# Shaping a minibinder against Acry_1752

The target is the UPF0145 protein Acry_1752. Its binding site spans several β-strands, a neighbouring helix and nearby loops. The binder, 70 residues long, pairs one of its strands with a target strand and lays a helix across the sheet.

Target sequence: MNEILVVTVNEVANARIARVVGPVYGTSIRSRTIVGNMLGGIRAIFGGSQEGYIAMVNQTRDEAIAALKAHAASLGANAVIGMRFDSGEFDAGQGQAMNEVTAYGTAVILEAVM

Starting binder: NDDDDGDVTTLEAENDKFIVTLTYDAKKDVIIATIYTKDPDLVTEDDLPDLRKLIRNAAKELVKIVRALQ

Computed backbone of the complex, before any changes:
């Protein structure tokens, strides 16, 4: 599971799709509220800055991709093609508004050409 | 598993096509879903909405559990 290539396109230069394994997914969920965390406590906003907020958003997407790679690896794939993000908001109950980010794509086995 | 460093709480949920394990990491304040597909030949991208529903319902339960433990 060390070398899962993830791309947003449906083909990779100098490689061919030897096998289509199937759809794979990775999901990361974080609290929407700036003040409270999932434990109901006060959460610091990554340094209280726009740069910190941007870093948190990017980290959430990176976590979804890492989970996607783990899913693909568990099916024996070496790559995910056609990767997309989808996201949404939901209420987890008890006043907890949440953001959910899902990365998804097609797990494949790629082989080098030549 | 849920005793590593004391900051991780885990919940498993499933439907007819998927088994999902949700892990809450208190240090990062994040829930990560690890997805297992029971039969990859029977799953298509049309199953994404049902998978997301399964995950979101499990997340509701996980938040309840985590708050009860604190």
């Amino acid at each position: 599971m060390n070398e899962i290539l993830v791309v947003t396109v449906n083909e990779v230069a100098n490689a061919r799709i030897a096998r289509v394994v199937g759809p794979v997914y990775g999901t990361s969920i974080r609290s929407r509220t700036i003040v409270g965390n999932m434990l109901g406590g006060i959460r610091a906003i990554f340094g209280g800055s726009q740069e910190g907020y941007i870093a948190m958003v990017n980290q959430t997407r990176d976590e979804a991709i890492a989970a996607l790679k783990a899913h693909a690896a568990s099916l024996g794939a070496n790559a995910v093609i056609g990767m997309r993000f989808d996201s949404g908001e939901f209420d987890a109950g008890q006043g907890q508004a949440m953001n959910e980010v899902t990365a998804y794509g097609t797990a494949v086995i790629l082989e080098a050409v030549m | 598993n849920d005793d590593d460093d004391g900051d991780v709480t885990t919940l498993e949920a499933e439907n007819d096509k998927f088994i999902v394990t949700l892990t809450y990491d208190a240090k990062k304040d994040v829930i990560i879903a690890t997805i297992y597909t029971k039969d990859p030949d029977l799953v298509t991208e049309d199953d994404l909405p049902d998978l997301r529903k399964l995950i979101r319902n499990a997340a509701k339960e996980l938040v309840k559990i985590v708050r009860a433990l604190q």

All structures and outcomes here come from computation rather than measurement. Each trial makes one or more swaps in the current lead, the best design up to that point.

## Trial 1: Y24K

Y24K, when placed in the starting design, shifts predicted binding very unfavorably and is dropped. Binder Tyr24, on the second strand, rests against target Met38 and Leu39, whereas lysine finds no lasting partner. Binder Lys28 and Asp29 also lose hydrogen bonds to the target backbone. This hydrophobic loop patch likely suits a ring better than a charged, flexible chain.

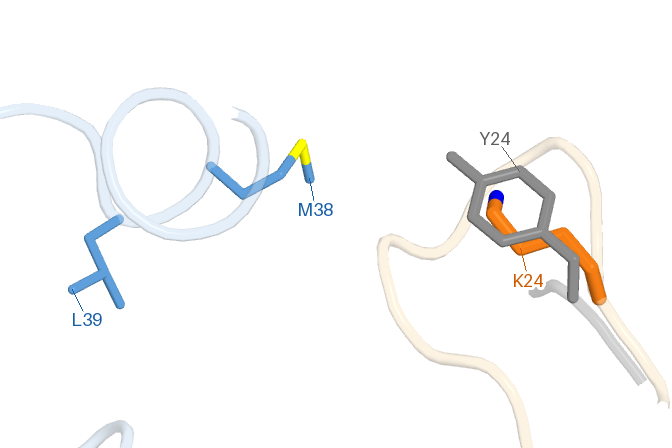
Y24K beside target Met38 and Leu39, with the old side chain gray, the new one orange and target residues blue. Each close-up shows one of several predicted models, with close polar atoms joined by dashes; the discussion ignores those that don't recur across predictions.

## Trial 2: R56K

R56K is probably indistinguishable from the current lead in predicted binding and is not kept. On the binder helix, lysine still lies against target Phe90 but loses arginine's salt bridge to target Glu100. That bridge therefore seems dispensable.

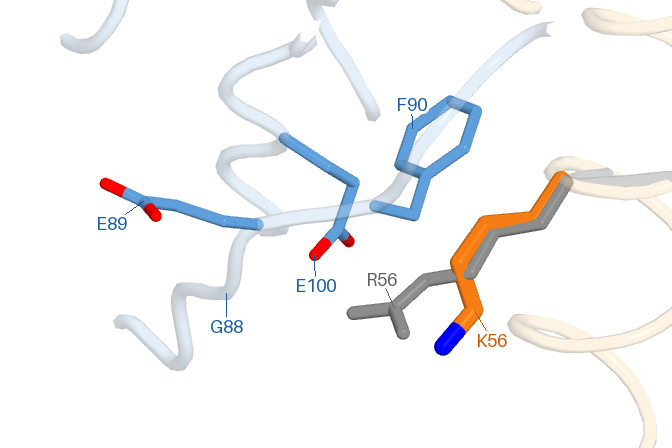
R56K near target Phe90 and Glu100.

## Trial 3: R52H/K60Q/V66T/R67E

The R52H/K60Q/V66T/R67E variant is predicted to bind far less strongly and is discarded. Along the binder helix, His52 trades salt bridges to target Asp86 and Glu100 for a hydrogen bond to Glu100 and contact with Thr102. Binder Glu67 loses arginine's hydrogen bonds, and Gln60 leaves target Phe90. Removing positive charge opposite acidic residues plausibly hurts, but no swap is isolated.

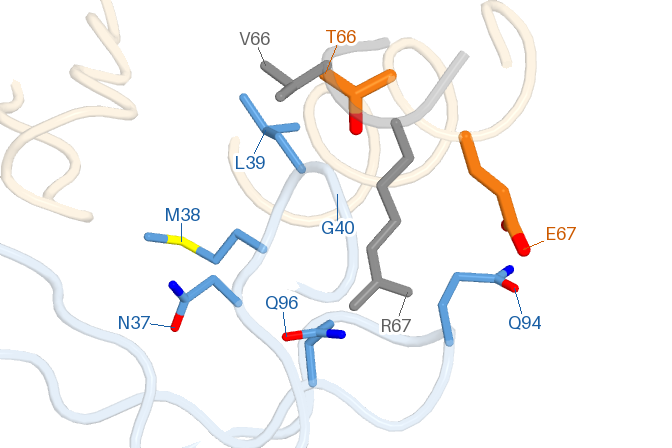
R67E and V66T near target Met38, Leu39, Gln94 and Gln96.

## Trial 4: I55L

I55L, placed in the current lead, shifts modelled binding unfavorably, so isoleucine stays. Both side chains reach from the binder helix to target Thr27. The contacts do not explain the loss, though the different branching may fit less snugly.

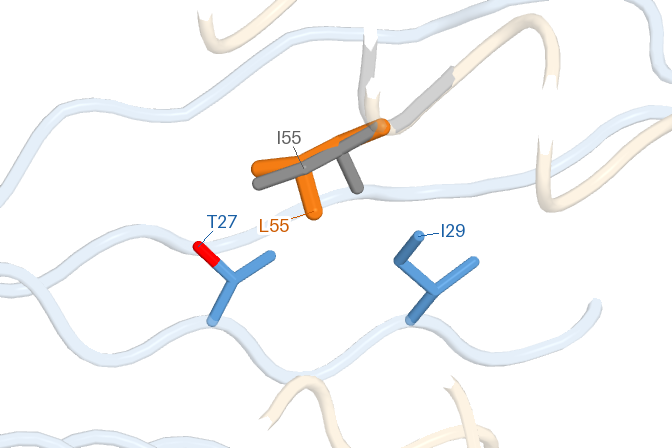
I55L beside target Thr27 and Ile29.

## Trial 5: I35T/R67K

I35T/R67K is flagged by the prediction as probably tighter than the current lead, and both swaps carry forward. On the binder's third strand, the smaller Thr35 keeps contact with target His71 but gives up Tyr25. On the helix, binder Lys67 lies along target Gln94 and Gln96 without arginine's hydrogen bonds, while binder Val63 gains target Leu39 and Gln94. This repacking may help, but neither swap can claim the credit alone.

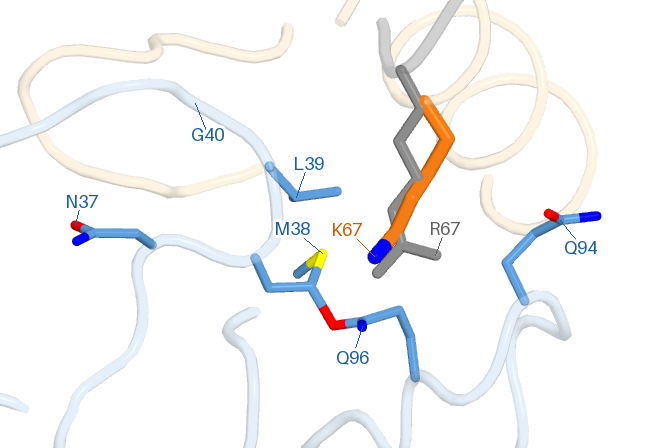
R67K near target Leu39, Gln94 and Gln96.

## Trial 6: D7N

The D7N variant is expected to bind about as strongly as the current lead and is not adopted. This binder loop position makes no stable target contact, charged or neutral. Elsewhere, binder Lys64 gains contact with target Gln94, to no evident benefit.

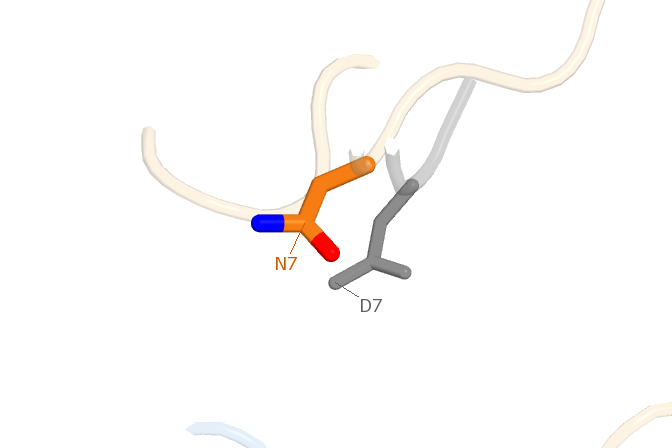
D7N, with no target residue close enough to draw.

## Trial 7: K28L/I31Y/R52E/K64Q

K28L/I31Y/R52E/K64Q shifts predicted binding sharply for the worse and is rejected. The complex cannot be modelled reliably, so only the old contacts offer clues. Binder Ile31 pairs its backbone with target Ile29, where tyrosine might crowd the strands. Binder Arg52 bridges to target Asp86 and Glu100, which would likely repel glutamate. Neither explanation is tested separately.

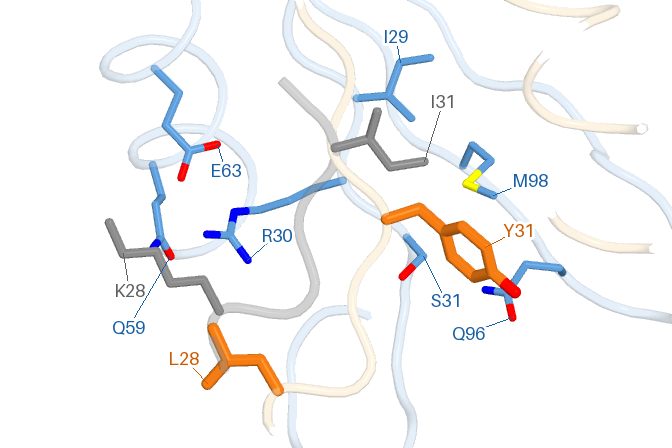
I31Y and K28L near target Ile29, Arg30 and Glu63.

## Trial 8: K28N

K28N comes out probably level with the current lead in computed binding and is set aside. This binder loop residue keeps its backbone hydrogen bond to target Arg30, which does not require a lysine side chain. Asparagine adds a hydrogen bond to target Gln59 without a clear gain.

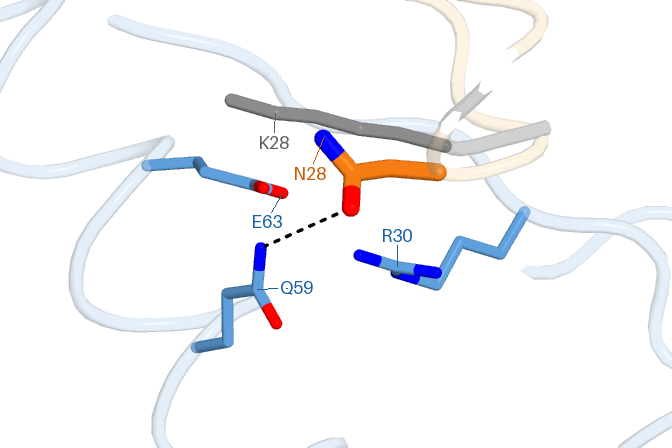
K28N beside target Arg30, Gln59 and Glu63.

## Trial 9: K27R/K67R

The K27R/K67R variant is predicted to bind about as strongly, so the current lead stands. Binder loop position 27 only grazes the target either way. Restored Arg67 hydrogen-bonds to target Gln94, Gln96 and the Met38 backbone, while binder Val63 loses target Leu39 and Gln94. The two arrangements may be roughly equivalent.

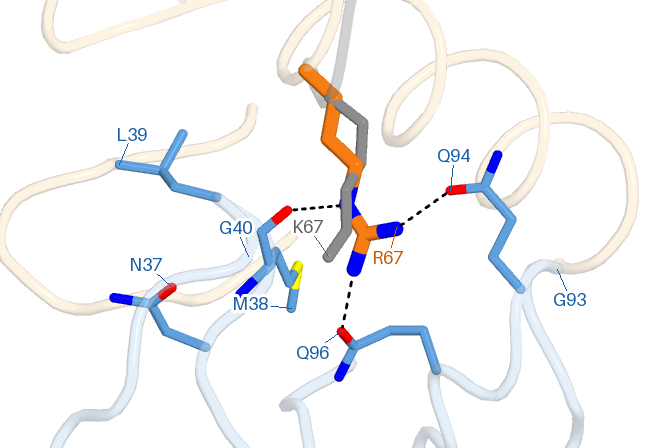
K67R near target Met38, Leu39, Gln94 and Gln96.

## Trial 10: A33F/P40E

A33F/P40E, introduced into the current lead, shifts computed binding very unfavorably and is dropped. No dependable bound structure emerges. Binder Ala33 pairs its backbone with target Thr27, and a bulky ring could force those strands apart. Replacing binder Pro40, which skims target Val21 and Leu75, could also loosen its loop.

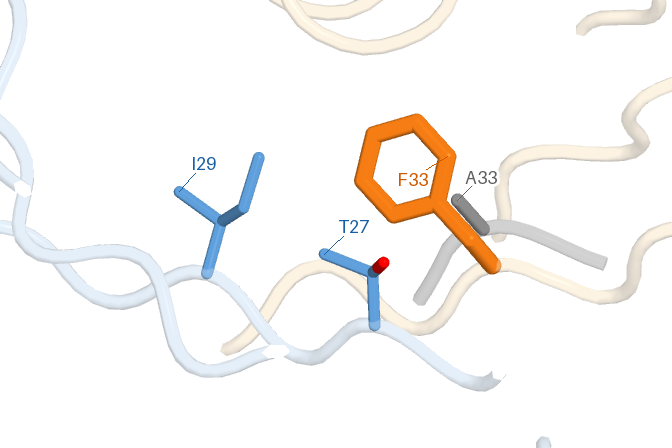
A33F beside target Thr27 and Ile29.

## Trial 11: T34Y

T34Y is flagged as probably tighter in the model, and this variant becomes the current lead. Binder Thr34, on the third strand, has no consistent partner, but tyrosine reaches Ala67 on the target helix. The ring likely covers a small nonpolar surface beyond threonine's reach. Binder Lys64 also gains target Gln94, while binder Val63 loses target Leu39.

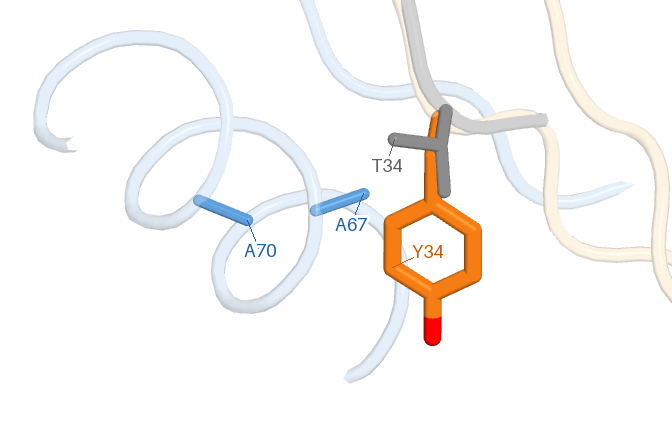
T34Y beside target Ala67 and Ala70.

## Trial 12: V66I

The V66I variant is expected to bind about as strongly and is not kept. Near the end of the binder helix, valine touches target Leu39, and the larger isoleucine reaches Met38 too. The patch seems to accept the extra carbon without rewarding it.

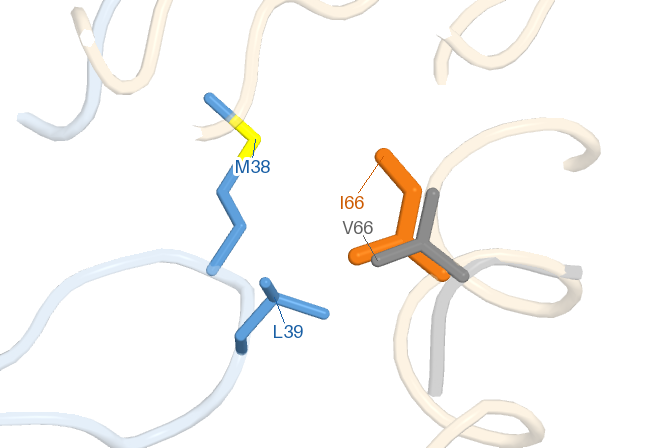
V66I beside target Met38 and Leu39.

## Trial 13: D29E/L48P/K60M/V63I

D29E/L48P/K60M/V63I shifts predicted binding unfavorably, leaving the current lead in place. On the third strand, binder Glu29 loses aspartate's contact with target Asn37 and its hydrogen bond to the Met38 backbone, perhaps because it is too long. In the helix, binder Pro48 largely withdraws from target Tyr25 and Tyr104, Met60 stays on target Ala92, and Ile63 exchanges target Ala92 and Gln96 for Met98. The cost cannot be assigned to one swap.

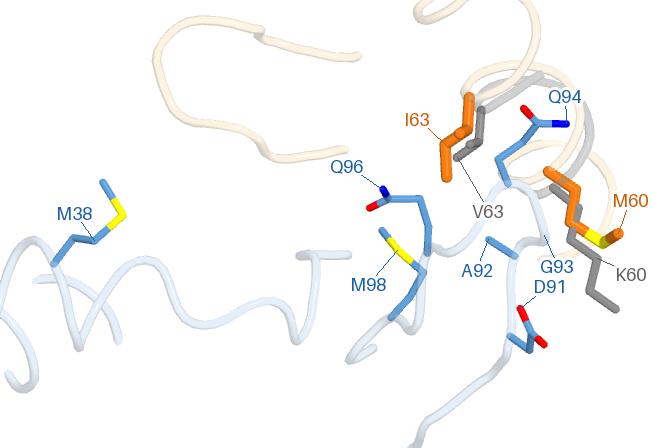
V63I and K60M near target Ala92, Gln94 and Met98.

## Trial 14: E45Y/L51I/A59R/K60L

E45Y/L51I/A59R/K60L is predicted to be far looser than the current lead and is discarded. In the binder helix, Tyr45 and Ile51 change little at target Tyr25, but Leu60 loses target Ala92 and Val63 loses target Gln94 and Gln96. Binder Arg59 still meets target Phe90. Its bulk may lift the helix where alanine allows a close approach, though the other swaps could contribute.

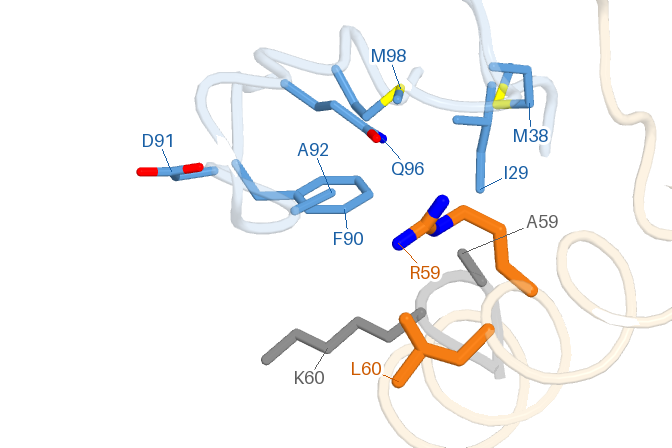
A59R and K60L near target Phe90, Ala92 and Met98.

## Trial 15: L51I/K60Y

The L51I/K60Y variant is modelled as binding about as strongly and is not adopted. Binder Ile51 keeps target Tyr25, while Tyr60 lies over target Ala92 and Gly93. Both helix positions appear tolerant, making L51I an unlikely sole cause of the previous loss.

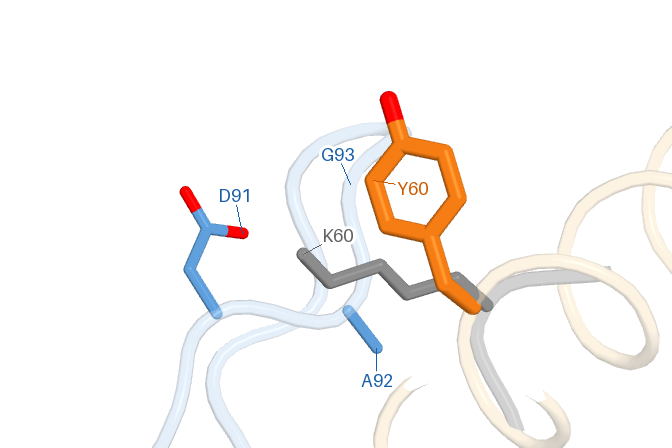
K60Y beside target Asp91, Ala92 and Gly93.

## Trial 16: Y36F

Y36F, placed in the current lead, leaves predicted binding about where it was, and the lead is unchanged. Either ring on the binder's third strand only brushes target His71, so the hydroxyl seems to contribute little.

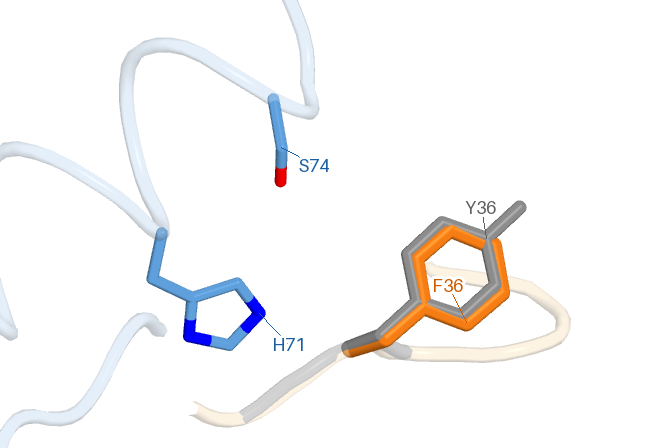
Y36F near target His71 and Ser74.

## Trial 17: Y36F/L48G/N57K/K60M

Y36F/L48G/N57K/K60M is computed to be probably tighter than the current lead, and all four swaps are kept. Binder Phe36 remains peripheral, Lys57 has no regular target partner, and Met60 retains target Ala92. Binder Gly48 gives up leucine's packing against target Tyr25 and Tyr104. These contacts do not explain the gain. Y36F is neutral alone and K60M also appears in a losing variant, so the credit stays with the combination.

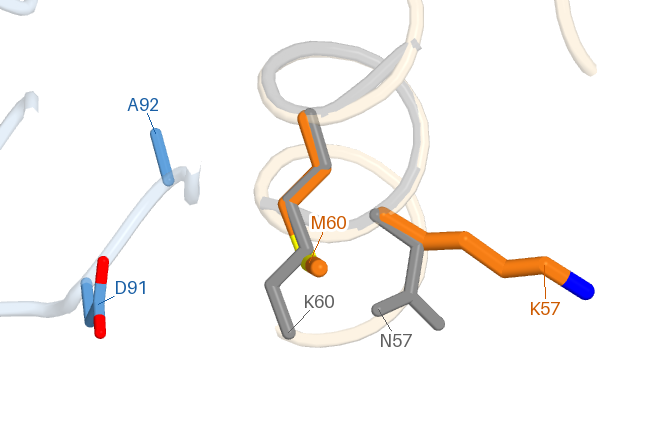
K60M and N57K near target Asp91 and Ala92.

## The resulting design

The best design overall carries T34Y/I35T/Y36F/L48G/N57K/K60M/R67K. It is predicted to bind far better than the start, with a confidently modelled interface.

Final binder: NDDDDGDVTTLEAENDKFIVTLTYDAKKDVIIAYTFTKDPDLVTEDDGPDLRKLIRKAAMELVKIVKALQ

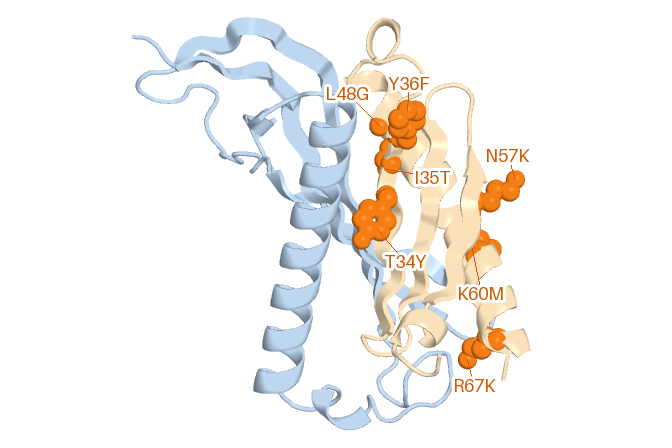
The final complex, with the target pale blue, the binder pale orange and side chains that differ from the start as orange spheres.

## What this target wants from a binder

The predictions favor a strand that pairs binder Ile31 and Ala33 with the backbone of target Ile29 and Thr27. They reward an aromatic side chain at binder position 24, against target Met38 and Leu39, and at position 34, against target Ala67. Short polar residues serve nearby: binder Asp29 at the target loop, and binder Thr35 and Thr37 at target His71.

Along the binder helix, the favored designs keep a positive Arg52 opposite target Asp86 and Glu100, a β-branched Ile55 on target Thr27, and a small Ala59 against target Phe90. Lysine or arginine serves at binder positions 56 and 67, valine or isoleucine at 66, and several side chains at 60.

The clearest things to avoid in the binder are lysine at 24 and leucine at 55, each tested alone. The predictions also disfavor variants with added bulk at 31, 33 or 59, or without the positive charge at 52, although that evidence comes only from combined swaps.